# Editing a minibinder for yeast PRP3

The target is PRP3 from baker's yeast, a protein of the U4/U6 small nuclear ribonucleoprotein, which is part of the splicing machinery. The chain used here may be only one domain of it.

Target sequence: GAMVVKDQVDLRKRKHLEENERRHEDAIKRRKEAVNMNVEKPTVYHCKVFQFKNLQNPKIRFKLKMNSKELSLKGLCLRIRDDGPGIIIVVGNEKSCKFYENLVMKRIKWNEDFELHTNTGDIKMDMHNNSISKTWEGYLQDCKFKGWFMKVCNDQDSLLRTLGQFDSEHFYSPVQT

The site is built mainly on a target helix where greasy F62 and M66 sit among the positive residues K59, R61, K63, K65 and K69, with acidic E70 close by. Beside it lie H117 and T118 on a strand, N119 in a loop, and R107 on another helix.

The binder is a 74-residue minibinder, and it starts from this sequence.

Starting binder: DRRRLRRRARRVIQDLLDFLDQEIEETGNPDDPRARLDTRKRVLRNIDPDDPGERRERRRKRRAYRLLRRAFRR

The two are predicted to dock like this:
């Protein structure tokens, strides 16, 4: 039979709940104002969050960026140094988010080895231990992202600060071991 | 409609250029124009669409890749 799967991130549930309550209160206020003047429908954004162990493969980075632009998705991709773990957030309509999930979870082979051309020659990159997971999906009442961008952060604190600019630090779960 | 196809192709080319600029920035963004051109060529080589993945998506990107490769040839 079908299994019920929680798509919640295991990090700071309390912060997430508090932020959701604030957003809920704002949505109620806007609804009351729309009733008083004219009916205004709330905007609902679909959101999906993924985490990876490594994103050194430029073909994967290319696919992530080009598809986010083609699907008009907002969000980001952050990683800790070039060779470290990171997070992908996409926000948009249901169809685009489902397409992107299929790309990330099914079409991209995260554990596939690749060859990298560098200034000093060609390097074969072993990705045996690479992986991807979908860590959260849901709906946002408001979207803080203006577009979709990639960034390499120097460390975990920098990654969390960048996420904090978009009220999103609670989505990141540090990689253990 | 050929006009819509041309606009879509231009968008793919612009998105590829934006990706190249992002990759250059992440690798130390050299000030020398020749070094920047060499970096662009290297990034293009690393994303070569001859990967055995999805063929339909790669045809448009392959055309954009070829156009940029020719444009970088001087």
């Amino acid at each position: 039979g079908a299994m019920v799967v929680k798509d919640q991130v295991d990090l700071r549930k309390r912060k997430h709940l508090e932020e959701n309550e604030r957003r809920h209160e704002d949505a109620i206020k806007r609804r009351k104002e729309a009733v008083n003047m004219n009916v205004e429908k709330p905007t609902v954004y679909h959101c999906k969050v993924f985490q990876f162990k490594n994103l050194q493969n430029p073909k994967i980075r290319f696919k992530l960026k080009m598809n986010s632009k083609e699907l008009s998705l907002k969000g980001l991709c952050l990683r800790i140094r070039d060779d470290g773990p990171g997070i992908i957030i996409v926000v948009g309509n249901e169809k685009s988010c489902k397409f992107y999930e299929n790309l990330v979870m099914k079409r991209i082979k995260w554990n596939e080895d690749f060859e990298l051309h560098t200034n000093t020659g060609d390097i074969k990159m072993d990705m045996h231990n690479n992986s991807i997971s979908k860590t959260w999906e849901g709906y946002l009442q408001d979207c803080k992202f203006k577009g979709w961008f990639m960034k390499v952060c120097n460390d975990q604190d920098s990654l969390l600060r960048t996420l904090g600019q978009f009220d999103s630090e609670h989505f990141y779960s540090p990689v253990q071991t | 409609d050929r006009r819509r196809l041309r606009r879509r192709a231009r968008r793919v080319i612009q998105d590829l250029l934006d990706f190249l600029d992002q990759e250059i920035e992440e690798t130390g963004n050299p000030d020398d124009p020749r070094a920047r051109l060499d970096t662009r060529k290297r990034v293009l080589r690393n994303i070569d669409p001859d990967d055995p993945g999805e063929r339909r998506e790669r045809r448009r990107k392959r055309r954009a890749y070829r156009l940029l490769r020719r444009a970088f040839r001087r």

In the starting model, helix 1 of the binder lies along the target helix, with L16 and F19 on F62 and with E23 and E26 paired to R61 and R79. Helix 2 brings R42, R45 and N46 to H117, and the loop after it places I47 on P58 and F62 and D51 near K63.

Structures and binding outcomes alike are computed from predicted interfaces; nothing here has been measured. Each mutant is compared with the reference, meaning the best design so far.

## L16->I + R56->D

This mutant changes a helix 1 residue facing the target and a helix 3 residue with no steady target contact. Predicted binding is improved, so both edits are carried forward into the reference. L16 rests on F62 alone, while I16 reaches both F62 and M66. That wider greasy contact may help, but position 56 touches nothing steadily before or after, and the two edits were not separated.

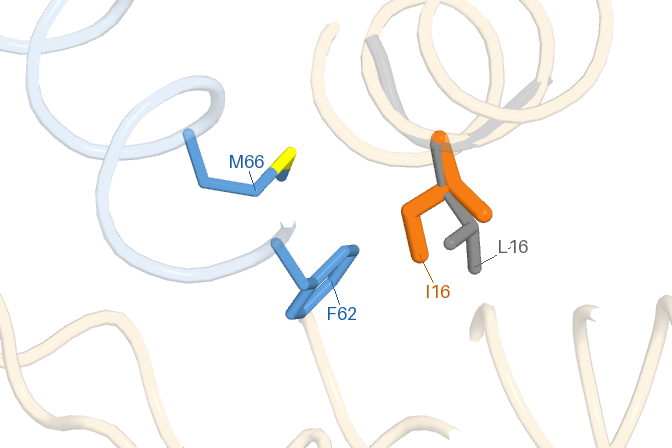
Close-up of L16->I with target residues F62 and M66; the old side chain is gray, the new one orange and the target blue. The close-ups each come from a single predicted structure, whose polar contacts are dashed; only those that persist from model to model count as bonds in the text.

## I47->L

I47 sits in the loop after helix 2. With leucine there, the mutant ranks worse, and the reference stays as it was. L47 still covers P58 and F62, and R45 even gains a salt bridge with the target's D122. However, I16 loses its contact with M66. Leucine is as greasy as isoleucine but shaped differently, so the likely problem is fit rather than polarity.

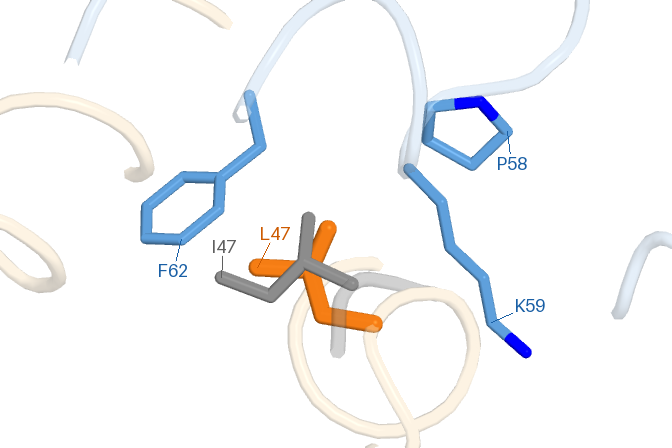
Close-up of I47->L with target residues P58, K59 and F62.

## F19->M

F19, in the middle of helix 1, lies against R61, F62 and K65 of the target. Replacing it with methionine is predicted to impair binding severely, and the edit is dropped. The model no longer settles on a placement that can be trusted, so there are no new contacts to read. Methionine is greasy but has no aromatic ring, which suggests that greasiness alone is not enough here.

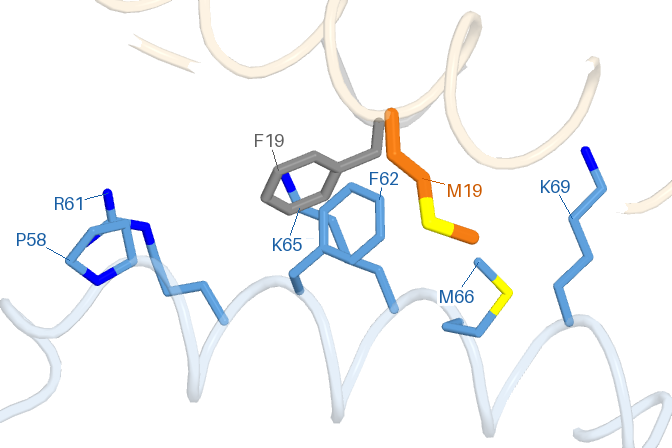
Close-up of F19->M with target residues P58, R61, F62, K65, M66 and K69.

## R42->L

R42 is on helix 2, where it lies on H117 and T118 and hydrogen-bonds to N119. The leucine mutant comes out ahead in the prediction and becomes the new reference. L42 keeps the contact with H117 and T118 but gives up the bond to N119. An uncharged, greasy side chain seems to suit this patch better than a charged one, even at the price of a hydrogen bond.

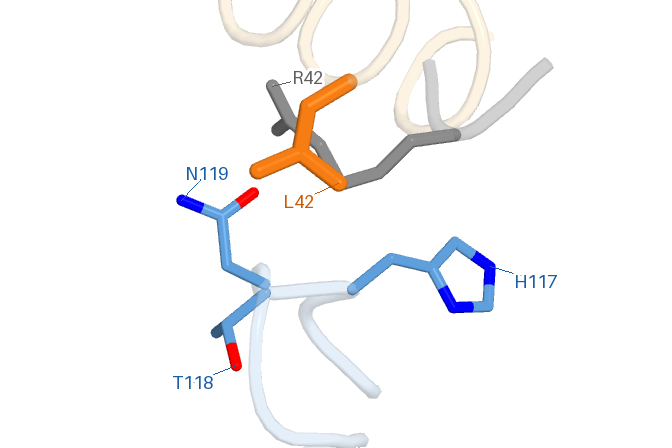
Close-up of R42->L with target residues H117, T118 and N119.

## L17->W + D21->W

Both residues are on helix 1, and neither has a steady contact with the target in the reference. With two tryptophans, the mutant ranks far worse, and the reference is kept. The binder's placement becomes unreliable, so the contacts cannot show why. Tryptophan is much bulkier than either original residue, and crowding is a reasonable guess, though the pair does not show which edit matters more.

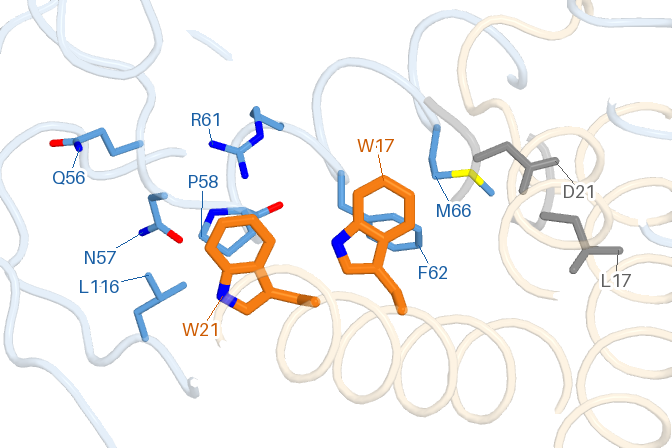
Close-up of L17->W and D21->W laid onto the reference's pose, with target residues Q56, N57, P58, R61, F62, M66 and L116.

## I16->M + D51->T

One edit returns to helix 1, and the other changes the loop residue D51, which lies on K63 and hydrogen-bonds to N67. Predicted binding is reduced, and neither edit is kept. M16 still reaches F62 and M66, but T51 has only a faint contact with K59. The whole pose shifts: N46 and D48 lose their contacts with K59, and P52 loses R107, while R45 gains a salt bridge with D122. Threonine has no negative charge to offer K63, which may be part of the cost, although the edits were made together.

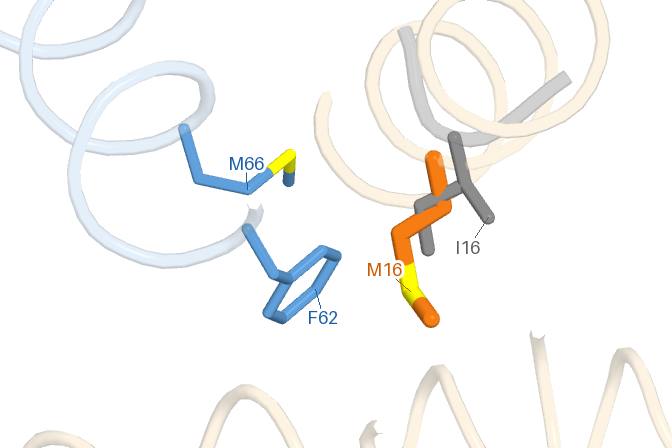
Close-up of I16->M with target residues F62 and M66.

## F19->L

Here F19 becomes leucine, with nothing else changed. The mutant falls far behind in the prediction, and F19 stays. Once more there is no dependable placement to examine. Leucine, like methionine, is greasy without being aromatic, so the two single edits together point to the ring itself as what matters against R61, F62 and K65.

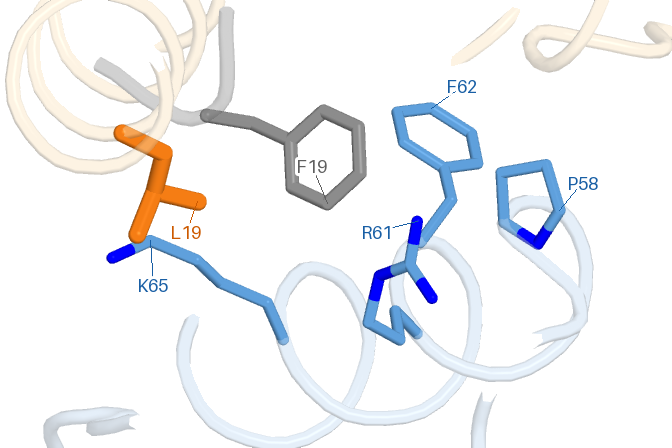
Close-up of F19->L laid onto the reference's pose, with target residues P58, R61, F62 and K65.

## D15->P + L42->M

D15 is on helix 1, over M66 and K69, and L42 is the helix 2 leucine on H117 and T118. Changing both is predicted to impair binding badly, so the reference is unchanged. P15 keeps its contacts, while M42 holds T118 but loses H117. Bonds from N46 to K59 and from D51 to N67 also vanish, as does the contact between P52 and R107. Proline tends to disrupt helices, which may contribute, but the loss cannot be assigned to either edit.

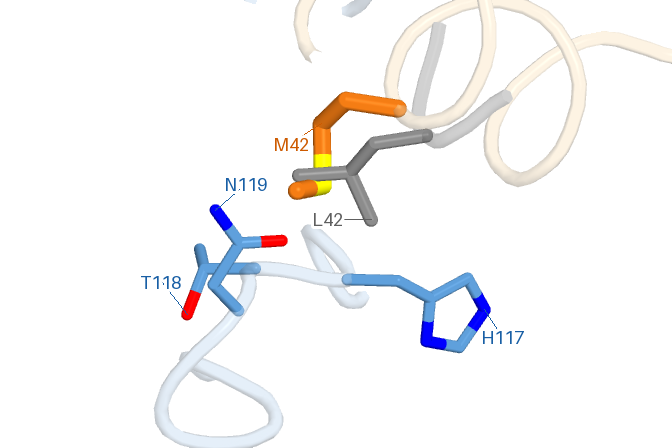
Close-up of L42->M with target residues H117, T118 and N119.

## D15->I + F19->E

This mutant removes a negative charge at position 15 and puts one in place of the F19 ring. It ranks far worse, and neither edit survives. No reliable pose remains to compare. Glutamate could in principle attract nearby R61 and K65, but it cannot replace a greasy ring on F62. D15->I may add to the damage by losing a charge near K69.

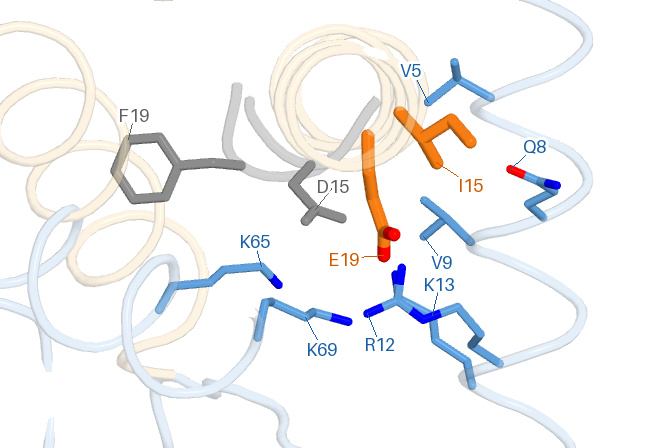
Close-up of D15->I and F19->E laid onto the reference's pose, with target residues V5, Q8, V9, R12, K13, K65 and K69.

## F19->Y + E23->D

Both edits are conservative: tyrosine keeps an aromatic ring, and aspartate keeps the negative charge that E23 uses to pair with R61. Even so, predicted binding is sharply reduced, and the reference stands. The model gives no trustworthy placement. Tyrosine adds a polar group to a greasy contact, and aspartate is shorter than glutamate; either could hurt, and this pair cannot tell them apart.

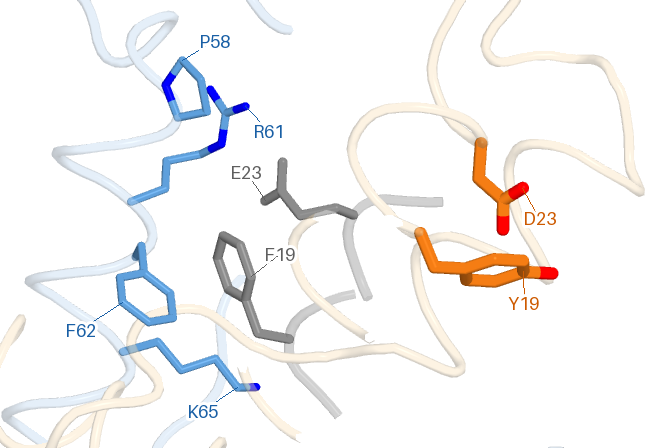
Close-up of F19->Y and E23->D laid onto the reference's pose, with target residues P58, R61, F62 and K65.

## Q14->E + F19->T

Q14, on helix 1, has no steady target contact, while F19 has the central one. The double mutant comes out far behind in the prediction and is set aside. Its pose is too uncertain to interpret. Threonine is smaller and more polar than phenylalanine, so it probably leaves F62 poorly covered, though Q14->E was never tried alone.

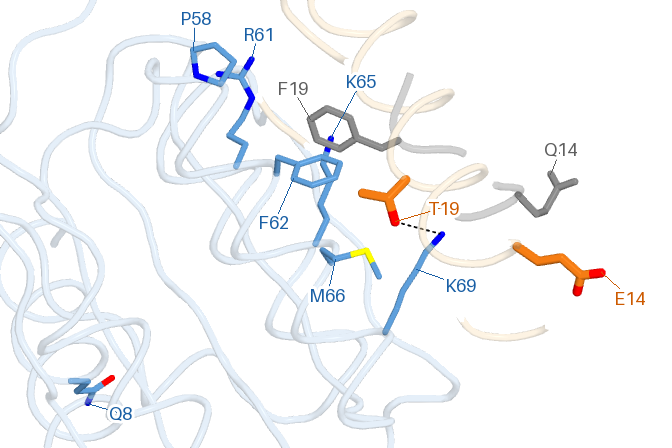
Close-up of Q14->E and F19->T with target residues Q8, P58, R61, F62, K65, M66 and K69.

## E25->D + K61->G

E25 has no steady target contact, but K61, on helix 3, lies on M66 and E70 and forms a salt bridge with E70. The mutant ranks far worse, and both edits are discarded. G61 touches nothing steadily. The pose shifts: R60 takes over a salt bridge with E70 and E54 gains one with K63, while D48 and D51 lose their contacts with K59, K63 and N67. Glycine has no side chain to replace lysine's charge, so K61 is the likelier culprit, but the edits were not separated.

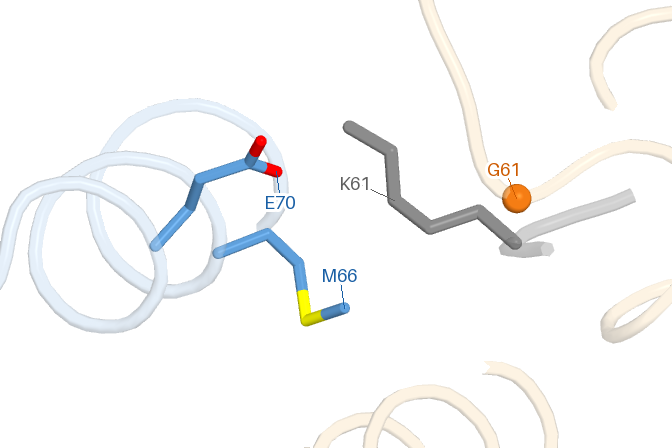
Close-up of K61->G with target residues M66 and E70.

## L17->W + I47->M

Tryptophan returns at position 17, now with methionine at the loop position that covers P58 and F62. The mutant is predicted to bind far less well, and the reference holds. No confident placement emerges. Bulk at position 17 is again a plausible cause, while the share due to I47->M is unknown.

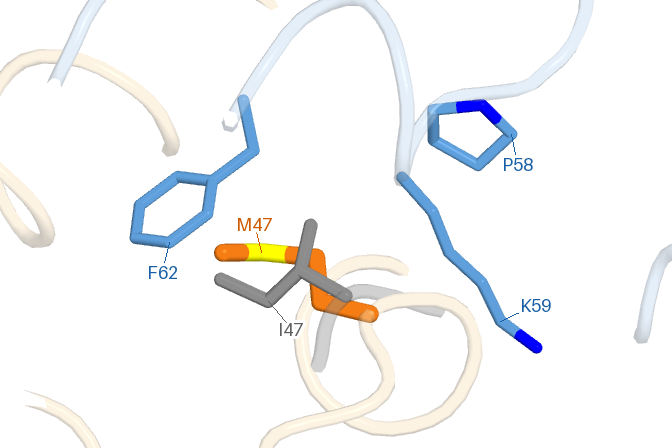
Close-up of I47->M with target residues P58, K59 and F62.

## D21->N + E23->R

D21 has no steady target contact; E23 holds its salt bridge with R61. Predicted binding is much reduced, and neither edit is carried forward. The pose cannot be relied on, but the charge at position 23 offers a simple reading: arginine would face the target's R61 with the same sign and should repel it. D21->N also removes a negative charge, so some doubt remains.

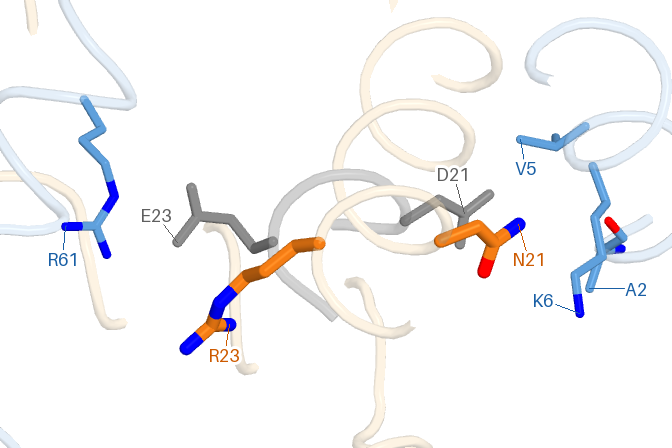
Close-up of D21->N and E23->R laid onto the reference's pose, with target residues A2, V5, K6 and R61.

## P52->G + E54->D

Both edits fall in the loop leading to helix 3. P52 lies on R107 and bonds to it through its backbone, and the backbone of E54 bonds to E70. The mutant ranks better and becomes the reference, with both edits kept. G52 retains the backbone bond but not the packing, D54 only grazes F99, and a hydrogen bond from D51 to N67 is lost. The contacts therefore do not explain the gain. Glycine's flexibility might ease the loop, but that is only a guess.

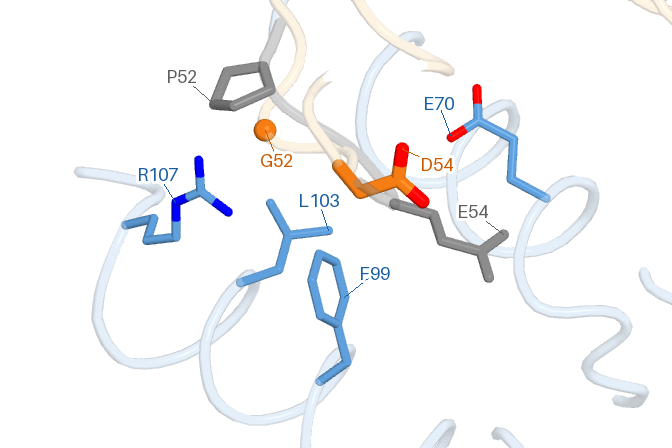
Close-up of P52->G and E54->D with target residues E70, F99, L103 and R107.

## E23->R + D51->E

Arginine at position 23 is tried again, this time with a longer acid at position 51. In the reference, D51 lies on F62 and K63 and its backbone bonds to N67, although its charge sits close to E70, which has the same sign. The mutant ranks far worse, and the reference remains. No dependable pose results. Like charges at E23->R and R61 again offer a likely reason, while the effect of D51->E alone stays open.

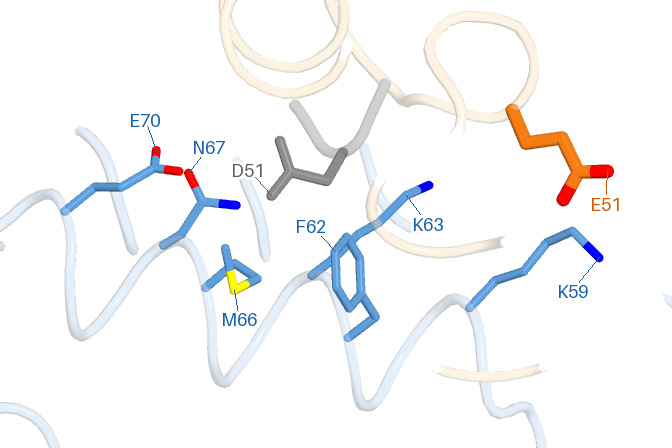
Close-up of D51->E laid onto the reference's pose, with target residues K59, F62, K63, M66, N67 and E70.

## The final design

The best design carries L16->I, R56->D, R42->L, P52->G and E54->D. It ranks far better than the starting binder in the prediction, and its modelled interface is confident.

Final binder: DRRRLRRRARRVIQDILDFLDQEIEETGNPDDPRARLDTRKLVLRNIDPDDGGDRDERRRKRRAYRLLRRAFRR

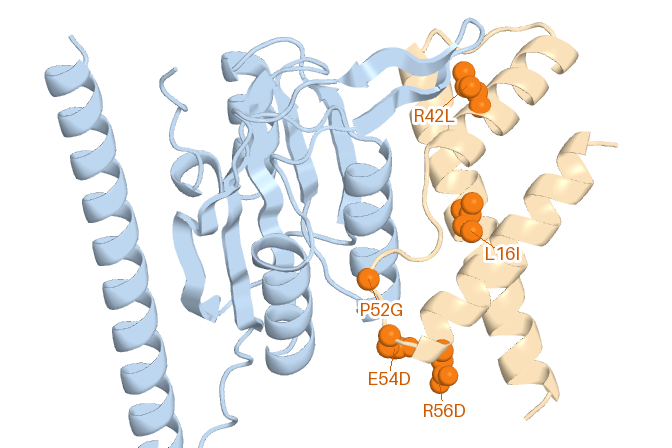
The whole final complex, with the target in pale blue, the binder in pale orange and the side chains that differ from the start as orange spheres.

## What this target wants from a binder

The predictions favor a greasy center on F62 and M66. F19 is its clearest requirement: methionine and leucine each fail alone, and glutamate, tyrosine and threonine fail alongside other edits. Keep phenylalanine. Isoleucine serves well at position 16, and at 47 it is predicted to beat leucine.

Around that center, the target's positive residues call for acids. E23 pairs with R61, and every mutant that changes it ranks far worse, though always with a second edit. E26 pairs with R79 but was never tested. D51 sits by K63, and both of its replacements came in losing pairs, so keeping it is the cautious choice. Near acidic E70 the need is reversed, and K61 supplies the positive charge.

On H117 and T118, leucine at position 42 is favored over arginine. N46 links to H117 and K59, but it was not varied.

What to avoid, on these predictions, is losing the ring at 19, placing a positive charge opposite R61, or putting tryptophan at 17, which fails in both pairs that contain it. Proline at 15 is also a poor bet, though it was tried only with another edit. The loop at 52 and 54 appears to tolerate change, but why it helps remains unclear.